# Shaping a minibinder against GreA

GreA is a bacterial transcription elongation factor. The site on it combined a hydrophobic patch of strands and loops with charged residues around the rim and on a neighbouring helix.

The target sequence: MAKFIYMSREGIDKLRNELRRLVEVEQPLLSQKMATAREYGDIAENAEYDVAREEMDHLQRRIARLQETLSRAQLFDPTGLNPEEVTLLSTVELQDLKKPRKVTYTLVSPEEVDVDKHRISVQSPVGQALIGKKAGDKVTVEVPAGVLEFHIISVKRE

The starting design, a three-helix minibinder of 86 residues: DDDDDVKEKIKELKKELKELLEEFRDEFFGPLSGPLEDEEYFAYYAAVDILNLLEDDDDDEEVIDILEELIEEIEELLKEVRRRRQ

This is the structural model for those sequences.
């Protein structure tokens, strides 16, 4: 089954606007930059052209990534959802099963993630494992630093 | 460096990891950045998850090992991605 990426309306609109900007503004600017560099220099030894080409390659991959994300995006609509289930904008209290500690996460869209306290992406390893779960559930998450094991204490949603 | 040596080390490592993660995000999620491989996004988000998990842990020596491992992984990731961009 294809995985869905749950996003707020604002998050989806932000991605669409970014995609539009990359295609309508950034891509033409880089195309012009490459054409100008090619006109005035030896292409084989033109550092300006090489940099612009690398930037174009990166831009095109970013465009493809945004298109894939949007193709999987599903508008988050809490209407009809079980209020006890972890969803976007849920605040989840977890008991770490390997250490005597509790942690609280609030799940946000990828565009709202910063290295902020307690706010993680719904696309993160922990975020993905929590989506759809309820208080009382146990989750196991594989991350580069090892295996995380949590017991969900509570789920709160606005 | 008497009784707070572990706390100071953990504080230093959290700051270092946070700065690395911000550097990674600014360099590789910006409008002119190329896309990352799925494993690279996973590593970044996993590090953010773990840094948040450890926020209140400031006197457990095992946290030092975890943070040092994450810092090394993100540093290697930065070098790998930068090398590919050459």
């Amino acid at each position: 089954m294809a995985k869905f990426i749950y996003m707020s309306r604002e998050g989806i609109d932000k991605l669409r606007n970014e995609l539009r900007r990359l295609v309508e503004v950034e891509q033409p600017l880089l195309s012009q930059k490459m054409a100008t560099a090619r006109e005035y220099g030896d292409i084989a030894e033109n550092a300006e052209y090489d940099v612009a080409r690398e930037e174009m390659d990166h831009l095109q991959r970013r465009i493809a990534r945004l298109q894939e994300t949007l193709s999987r995006a599903q508008l988050f609509d809490p209407t009809g959802l079980n209020p006890e289930e972890v969803t976007l904008l849920s605040t989840v209290e977890l008991q770490d099963l390997k250490k005597p500690r509790k942690v609280t996460y609030t799940l946000v869209s990828p565009e709202e993630v910063d290295v902020d306290k307690h706010r993680i992406s719904v696309q993160s390893p922990v975020g993905q494992a929590l989506i759809g779960k309820k208080a009382g559930d146990k989750v196991t998450v594989e991350v580069p630093a090892g295996v995380l094991e949590f017991h969900i204490i509570s789920v709160k949603r606005e | 460096d008497d009784d707070d040596d572990v706390k100071e080390k953990i504080k230093e490592l959290k700051k270092e990891l946070k700065e690395l993660l911000e550097e990674f995000r600014d360099e590789f999620f910006g409008p002119l950045s190329g896309p990352l491989e799925d494993e690279e996004y996973f590593a970044y988000y996993a590090a953010v998850d773990i840094l948040n998990l450890l926020e209140d842990d400031d006197d457990d020596e095992e946290v030092i090992d975890i943070l040092e491992e994450l810092i090394e992984e993100i540093e290697e990731l930065l070098k790998e991605v930068r090398r590919r961009r050459q």

Every structure and effect here was computed, and none was confirmed by experiment.

At the start, the binder's second helix lay across the site, with Phe42, Tyr45, Ala46, Asp49, Ile50, Asn52, Leu53 and Glu55 in contact. Acidic residues beyond that helix paired with GreA's Lys99 and Arg101. Each trial was built on, and compared with, the best design up to that point, which we will call the working design.

## Glutamate in place of Phe29, isoleucine in place of Leu78

With these two substitutions, predicted binding was stronger. Binder position 29, in the first loop, only grazed the target before and after, and position 78, in the third helix, made no lasting contact. Nearby, the backbones of Phe28 and Leu32 gained hydrogen bonds to GreA's Arg65 and Glu111, respectively. The loop may have settled better, though neither substitution could be credited alone. Both were carried forward.

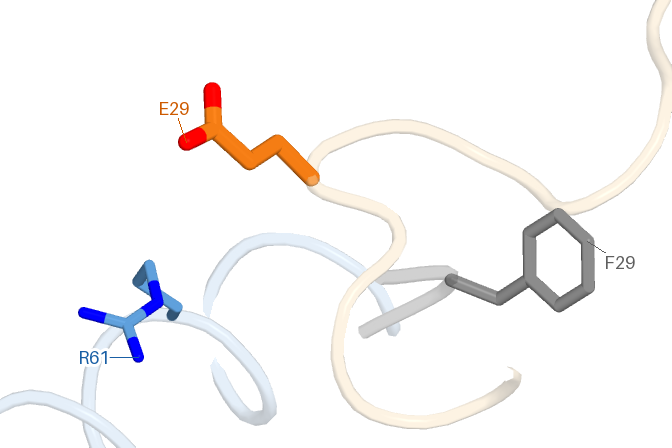
Glutamate (orange) in place of Phe29 (gray), with target Arg61 (blue) and the old binder laid onto the new pose. Only one of the repeated predictions is pictured each time, with dashes for its possible hydrogen bonds; the description keeps to bonds found in a majority of the models.

## Histidine in place of Asp26, glutamate in place of Leu53

This pair was predicted to impair binding severely, and was dropped. Asp26, in the first helix, had formed a salt bridge with GreA's Arg65, while Leu53 had rested against the target's Arg101, Leu148 and Phe150. The variant could not be placed reliably. Losing a charge pair or putting charge on a hydrophobic patch could each have contributed.

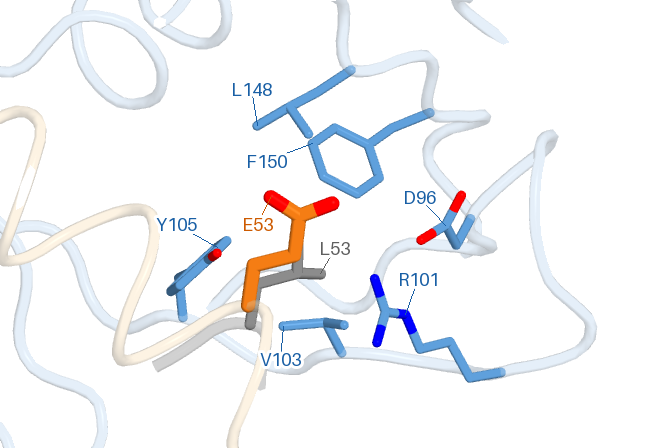
Glutamate in place of Leu53, laid onto the earlier pose near target Arg101, Leu148 and Phe150.

## Aspartate in place of Ser33

Aspartate here was predicted to improve binding. The serine, in the first loop, had merely brushed the target, whereas aspartate formed a salt bridge with GreA's Arg72. That pairing apparently outweighed the loss of Leu32's recently gained backbone hydrogen bond and some nearby packing. Asp33 joined the working design.

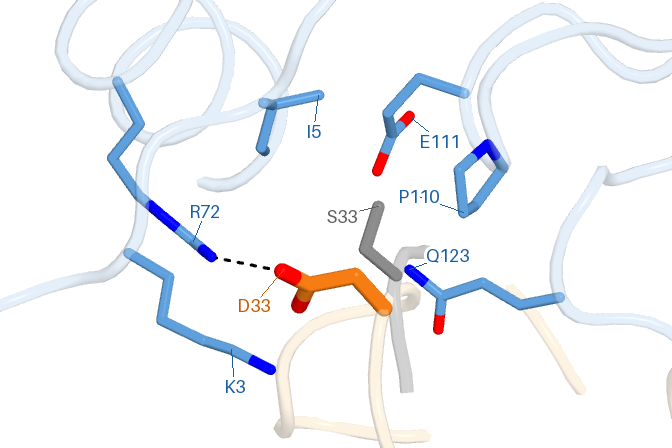
Aspartate in place of Ser33, with target Ile5, Arg72, Pro110 and Glu111.

## Glutamate in place of Leu53

Tried alone, this substitution made predicted binding much weaker. Leucine had nestled among GreA's Val103, Leu148, Phe150 and Arg101, and again no dependable arrangement of the complex emerged. A carboxylate is costly to strip of water, and the nearby arginine presumably could not repay that cost. This substitution alone could account for the result of the earlier pair, which left the effect of His26 unknown. Leucine stayed.

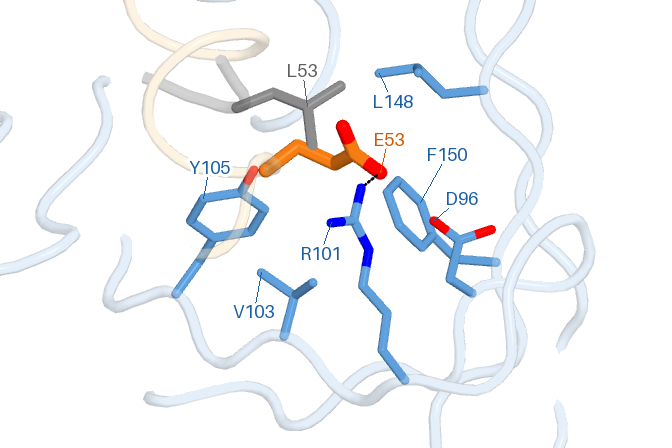
Glutamate in place of Leu53, with target Arg101, Val103, Leu148 and Phe150.

## Glycine in place of Asp33

Predicted binding was far weaker with glycine, so aspartate remained. The bridge to GreA's Arg72 vanished, and the binder's Arg25, Asp26 and Glu27 lost contacts too. Because serine had also lacked that bridge at a smaller cost, glycine's backbone freedom may have further unsettled the loop.

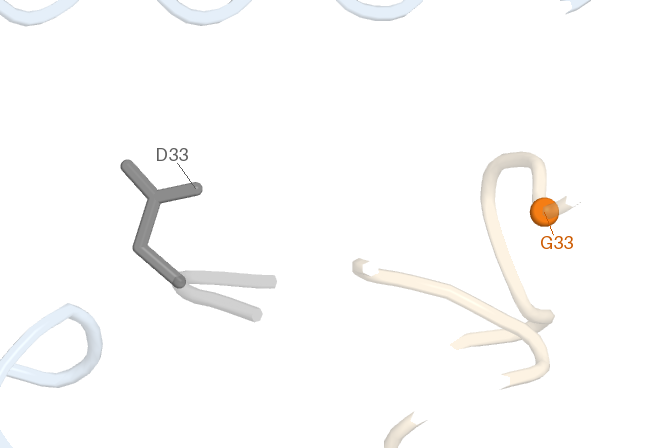
Glycine in place of Asp33, with the old binder laid onto the new pose and no target residue near enough to draw.

## Threonine in place of Ile50

Threonine was predicted to impair binding greatly and was not kept. Isoleucine had pressed against GreA's Val143, but threonine only skimmed the target's Pro144 and Ala145, and the binder's Phe42 lost its contact with that proline. A smaller, more polar side chain probably covered this nonpolar spot poorly.

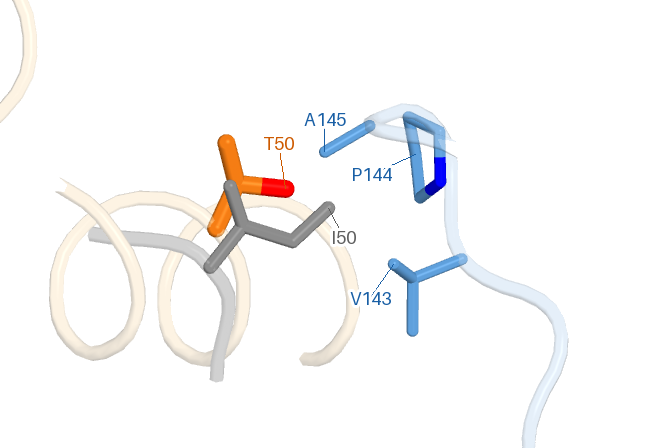
Threonine in place of Ile50, with target Val143, Pro144 and Ala145.

## Proline in place of Asp49

This trial gave weaker predicted binding, and Asp49 stayed. Aspartate had hydrogen-bonded to GreA's Ser124 and to the backbone of its Val126, at the start of a target helix, where exposed amides welcome a carboxylate. Proline lay against the target's Tyr105, Ile120 and Val126 but could make neither of those bonds. It may also have strained the binder's second helix.

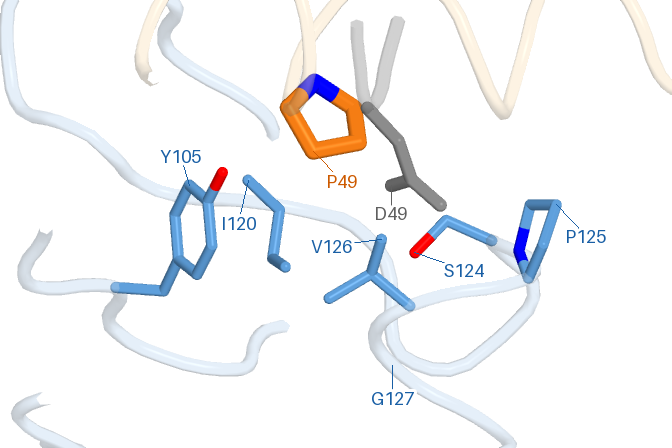
Proline in place of Asp49, with target Tyr105, Ile120, Ser124 and Val126.

## Histidine in place of Arg25

Histidine left predicted binding weaker and was set aside. From the first helix, arginine had reached GreA's Glu111 with a salt bridge and a hydrogen bond to its backbone, despite lying near the target's positive Arg65. Histidine, shorter and mostly neutral, only grazed GreA's Val113. The salt bridges of binder Glu27 and Asp33 also disappeared, suggesting that the disturbance spread along the loop.

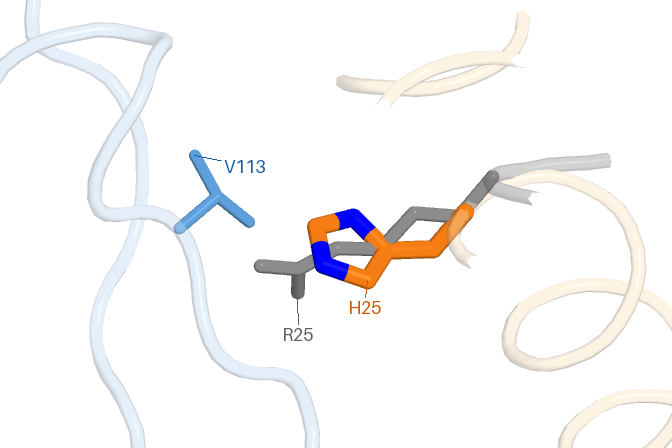
Histidine in place of Arg25, with target Val113 and the old binder laid onto the new pose.

## Valine in place of Ile50, aspartate in place of Glu55

Together, these substitutions made predicted binding much weaker. Valine, one carbon smaller than isoleucine, scarcely reached GreA's Val143. At the end of the same helix, position 55 traded contact with the target's His118 for a salt bridge to its Arg101. Lost packing at position 50 would fit the threonine result, but the two effects were not separated. Neither substitution was retained.

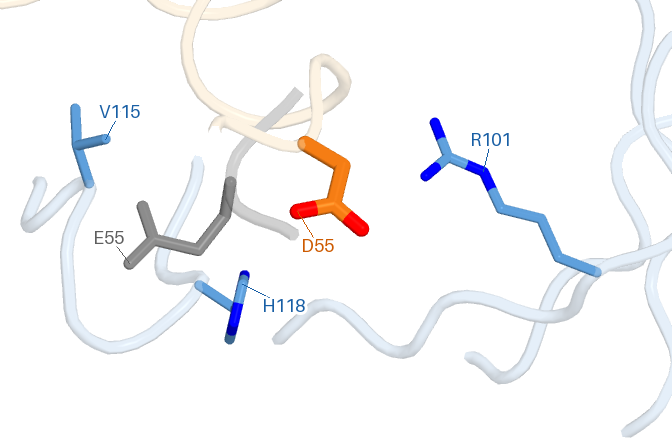
Aspartate in place of Glu55, with target Arg101, Val115 and His118.

## Proline in place of Asp60

Proline in the binder's second loop was predicted to impair binding. Aspartate had paired with GreA's Lys99, whereas proline had no consistent partner. The missing salt bridge was a plausible cause, although contacts along the second helix shifted as well. The working design kept Asp60.

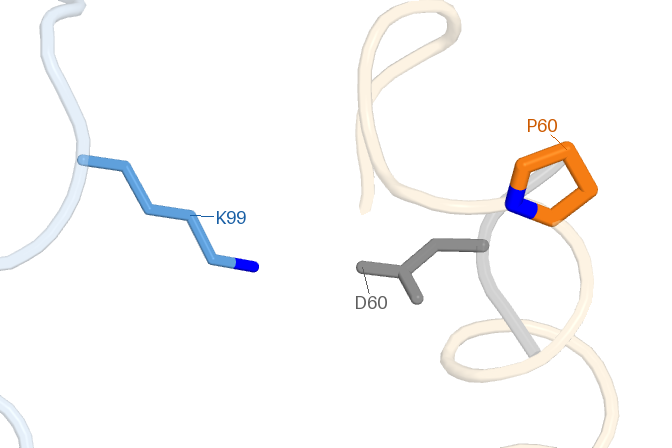
Proline in place of Asp60, with target Lys99.

## Tyrosine in place of Arg25

Predicted binding was weaker with tyrosine. It preserved the backbone hydrogen bond to GreA's Arg65, leaned against that residue and removed the close approach of two positive charges. However, it gave up both interactions with the target's Glu111, which seemed to matter more. Arginine was retained.

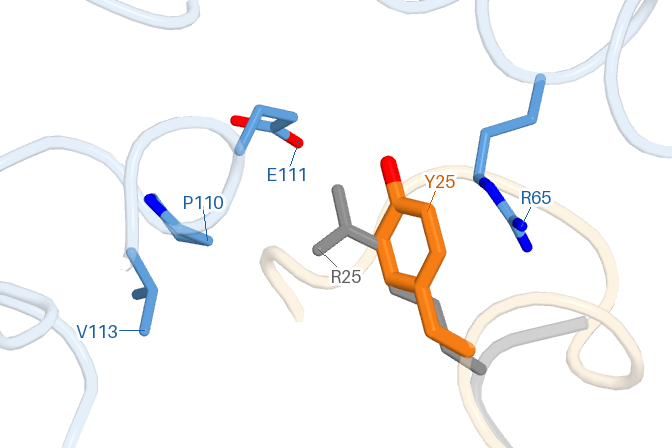
Tyrosine in place of Arg25, with target Arg65, Pro110, Glu111 and Val113.

## Methionine in place of Leu32

Here predicted binding was essentially unchanged. Leucine had rested on GreA's Glu111. Methionine touched that residue and the adjacent Pro110 only lightly, while the binder's Asp33 gained contact with the proline. This loop position appeared to tolerate another nonpolar side chain of similar size, but the working design kept leucine.

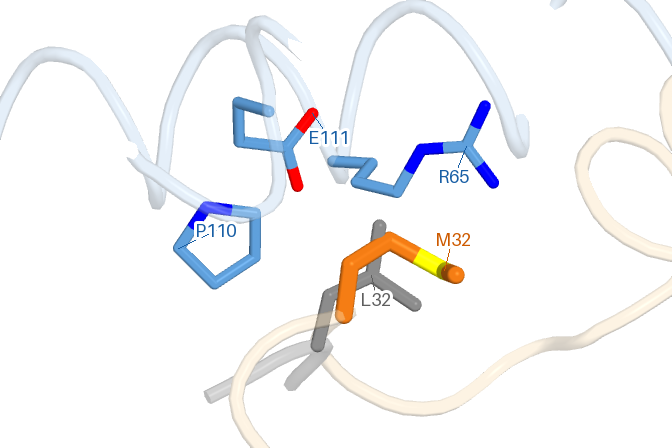
Methionine in place of Leu32, with target Arg65, Pro110 and Glu111.

## Methionine in place of Ile66

This substitution in the third helix was predicted to impair binding and was discarded. Both side chains lay against GreA's Ala145, so the direct contact did not explain the result. The effect may have been indirect, since Ile50 moved from the target's Val143 to its Leu148, and Leu53 lost touch with the latter.

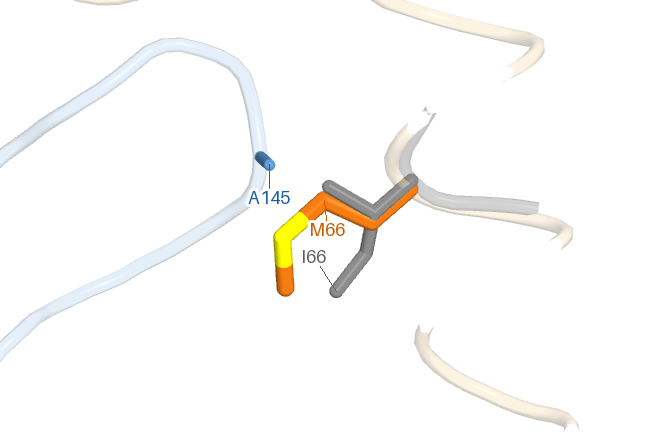
Methionine in place of Ile66, with target Ala145.

## Glutamine in place of Gly34, tryptophan in place of Leu53

The pair gave weaker predicted binding and was not carried forward. In the first loop, glycine had grazed GreA's Gln123, whereas glutamine met its His58. Tryptophan still covered leucine's hydrophobic patch and added the target's Asp96 and Tyr105, but the binder shifted, and Arg25 and Asp26 lost contacts. The bulky ring, the altered loop or both may have displaced it.

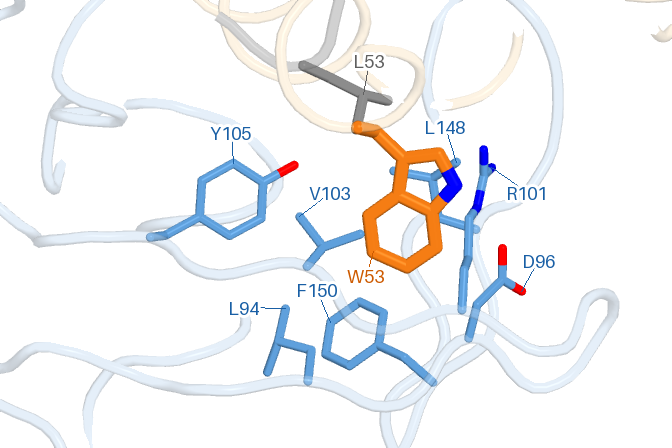
Tryptophan in place of Leu53, with target Asp96, Val103, Tyr105, Leu148 and Phe150.

## Aspartate in place of Arg25

Reversing this charge was predicted to impair binding, so arginine stayed. Aspartate held no lasting contact, even with GreA's positive Arg65 in the vicinity. Histidine, tyrosine and aspartate had now all lost the link to the target's Glu111, which suggested that the position benefited from a long, positive hydrogen-bond donor.

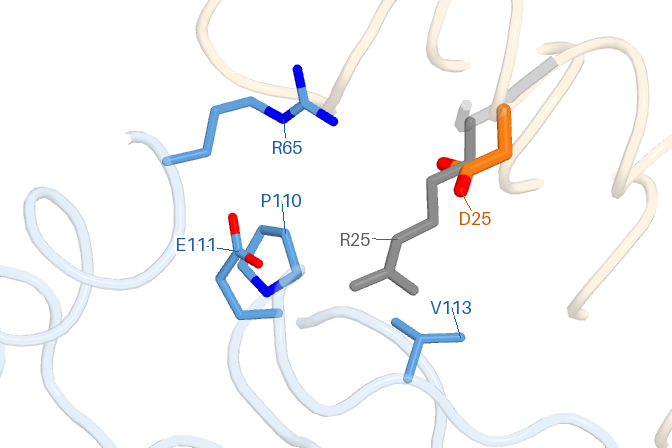
Aspartate in place of Arg25, with target Arg65, Pro110, Glu111 and Val113.

## Methionine in place of Ala46, threonine in place of Ile50

Predicted binding became far weaker, and both substitutions were dropped. Methionine kept alanine's contacts with GreA's Val143 and Pro144 and added its Pro125, but threonine hardly reached that valine, and the binder changed position. Threonine alone had already been very costly, so we could conclude only that methionine failed to rescue it.

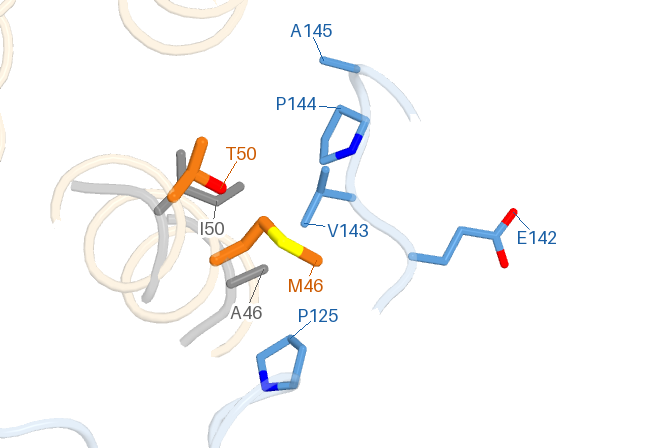
Methionine in place of Ala46 and threonine in place of Ile50, with target Pro125, Val143 and Pro144.

## Phenylalanine in place of Ile50

With phenylalanine, predicted binding was weaker. The ring settled on GreA's Ala145 instead of its Val143, and the binder's Asp49 lost a backbone hydrogen bond to the target's Tyr105. Hydrophobicity alone seemed insufficient, since smaller and larger replacements had all loosened the contact with that valine. Isoleucine remained.

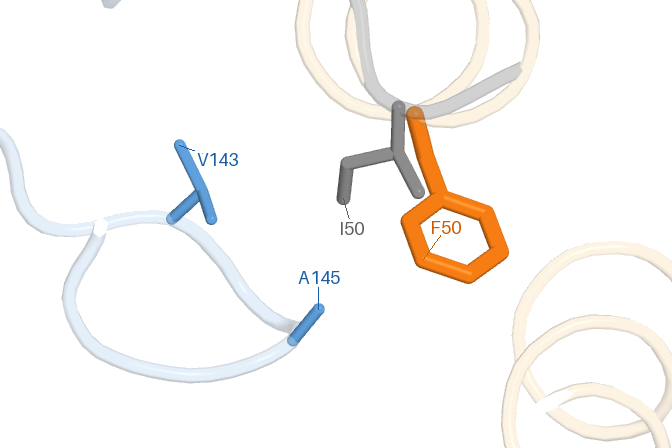
Phenylalanine in place of Ile50, with target Val143 and Ala145.

## Isoleucine in place of Asn52

Isoleucine was predicted to improve binding and entered the working design. Asparagine had hydrogen-bonded to the backbone of GreA's His118. Isoleucine instead fitted against the target's Tyr105, Val115 and His118, while Val48 and Asp49 gained contacts with GreA's Val113 and Ile120, respectively. Covering this largely nonpolar surface probably outweighed losing both the hydrogen bond and Glu27's salt bridge to the target's Arg61.

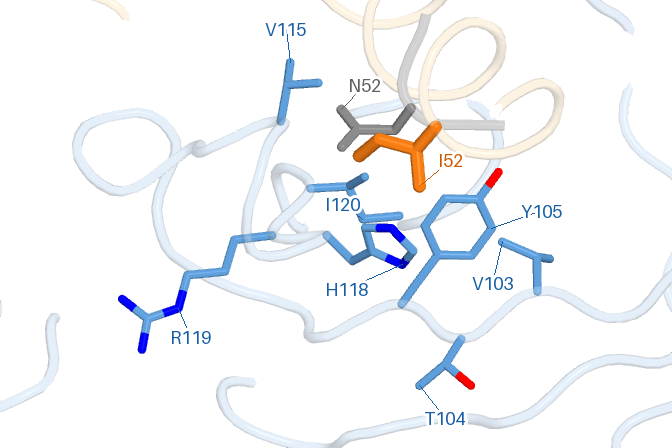
Isoleucine in place of Asn52, with target Tyr105, Val115, His118 and Ile120.

## What GreA asked of a binder

The best design overall carried Glu29, Asp33, Ile52 and Ile78, and its predicted binding was much stronger than that of the starting design, with a confidently modelled interface.

Its sequence: DDDDDVKEKIKELKKELKELLEEFRDEFEGPLDGPLEDEEYFAYYAAVDILILLEDDDDDEEVIDILEELIEEIEELIKEVRRRRQ

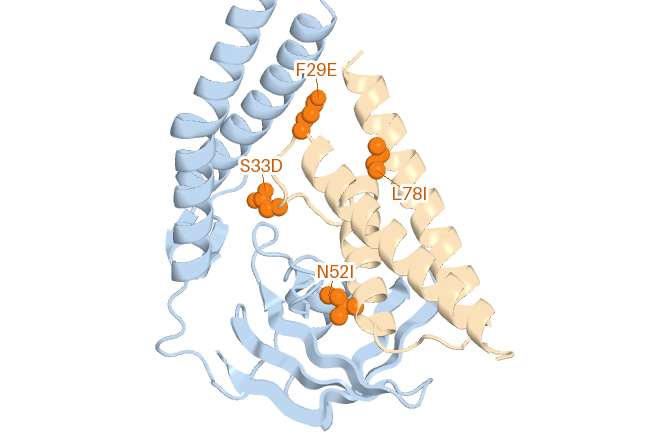
The whole final complex, with GreA pale blue, the binder pale orange and the substituted side chains as orange spheres.

The predictions favored an interface built on the binder's second helix, with medium-sized aliphatic side chains: Ile50 on GreA's Val143, Ile52 against its Tyr105 and Val115, and Leu53 among its Val103, Leu148 and Phe150. Amid these, Asp49 supplied hydrogen bonds at the start of a target helix. The binder's Phe42, Tyr45 and Ala46 extended the packing, although none was tested alone.

Around the rim, the predictions favored polar side chains matched to local partners: Arg25 reaching GreA's Glu111, Asp33 pairing with its Arg72, and Asp60 with its Lys99. Binder position 32 accepted leucine or methionine, while position 66 did better with isoleucine than with methionine.

They argued most strongly against a negative charge at binder position 53, a small polar residue at 50 and glycine at 33, and also against an aromatic ring at 50 or proline at 49 or 60. Overall, they favored nonpolar side chains sized to fit the central patch, surrounded by charges that complemented the target's own.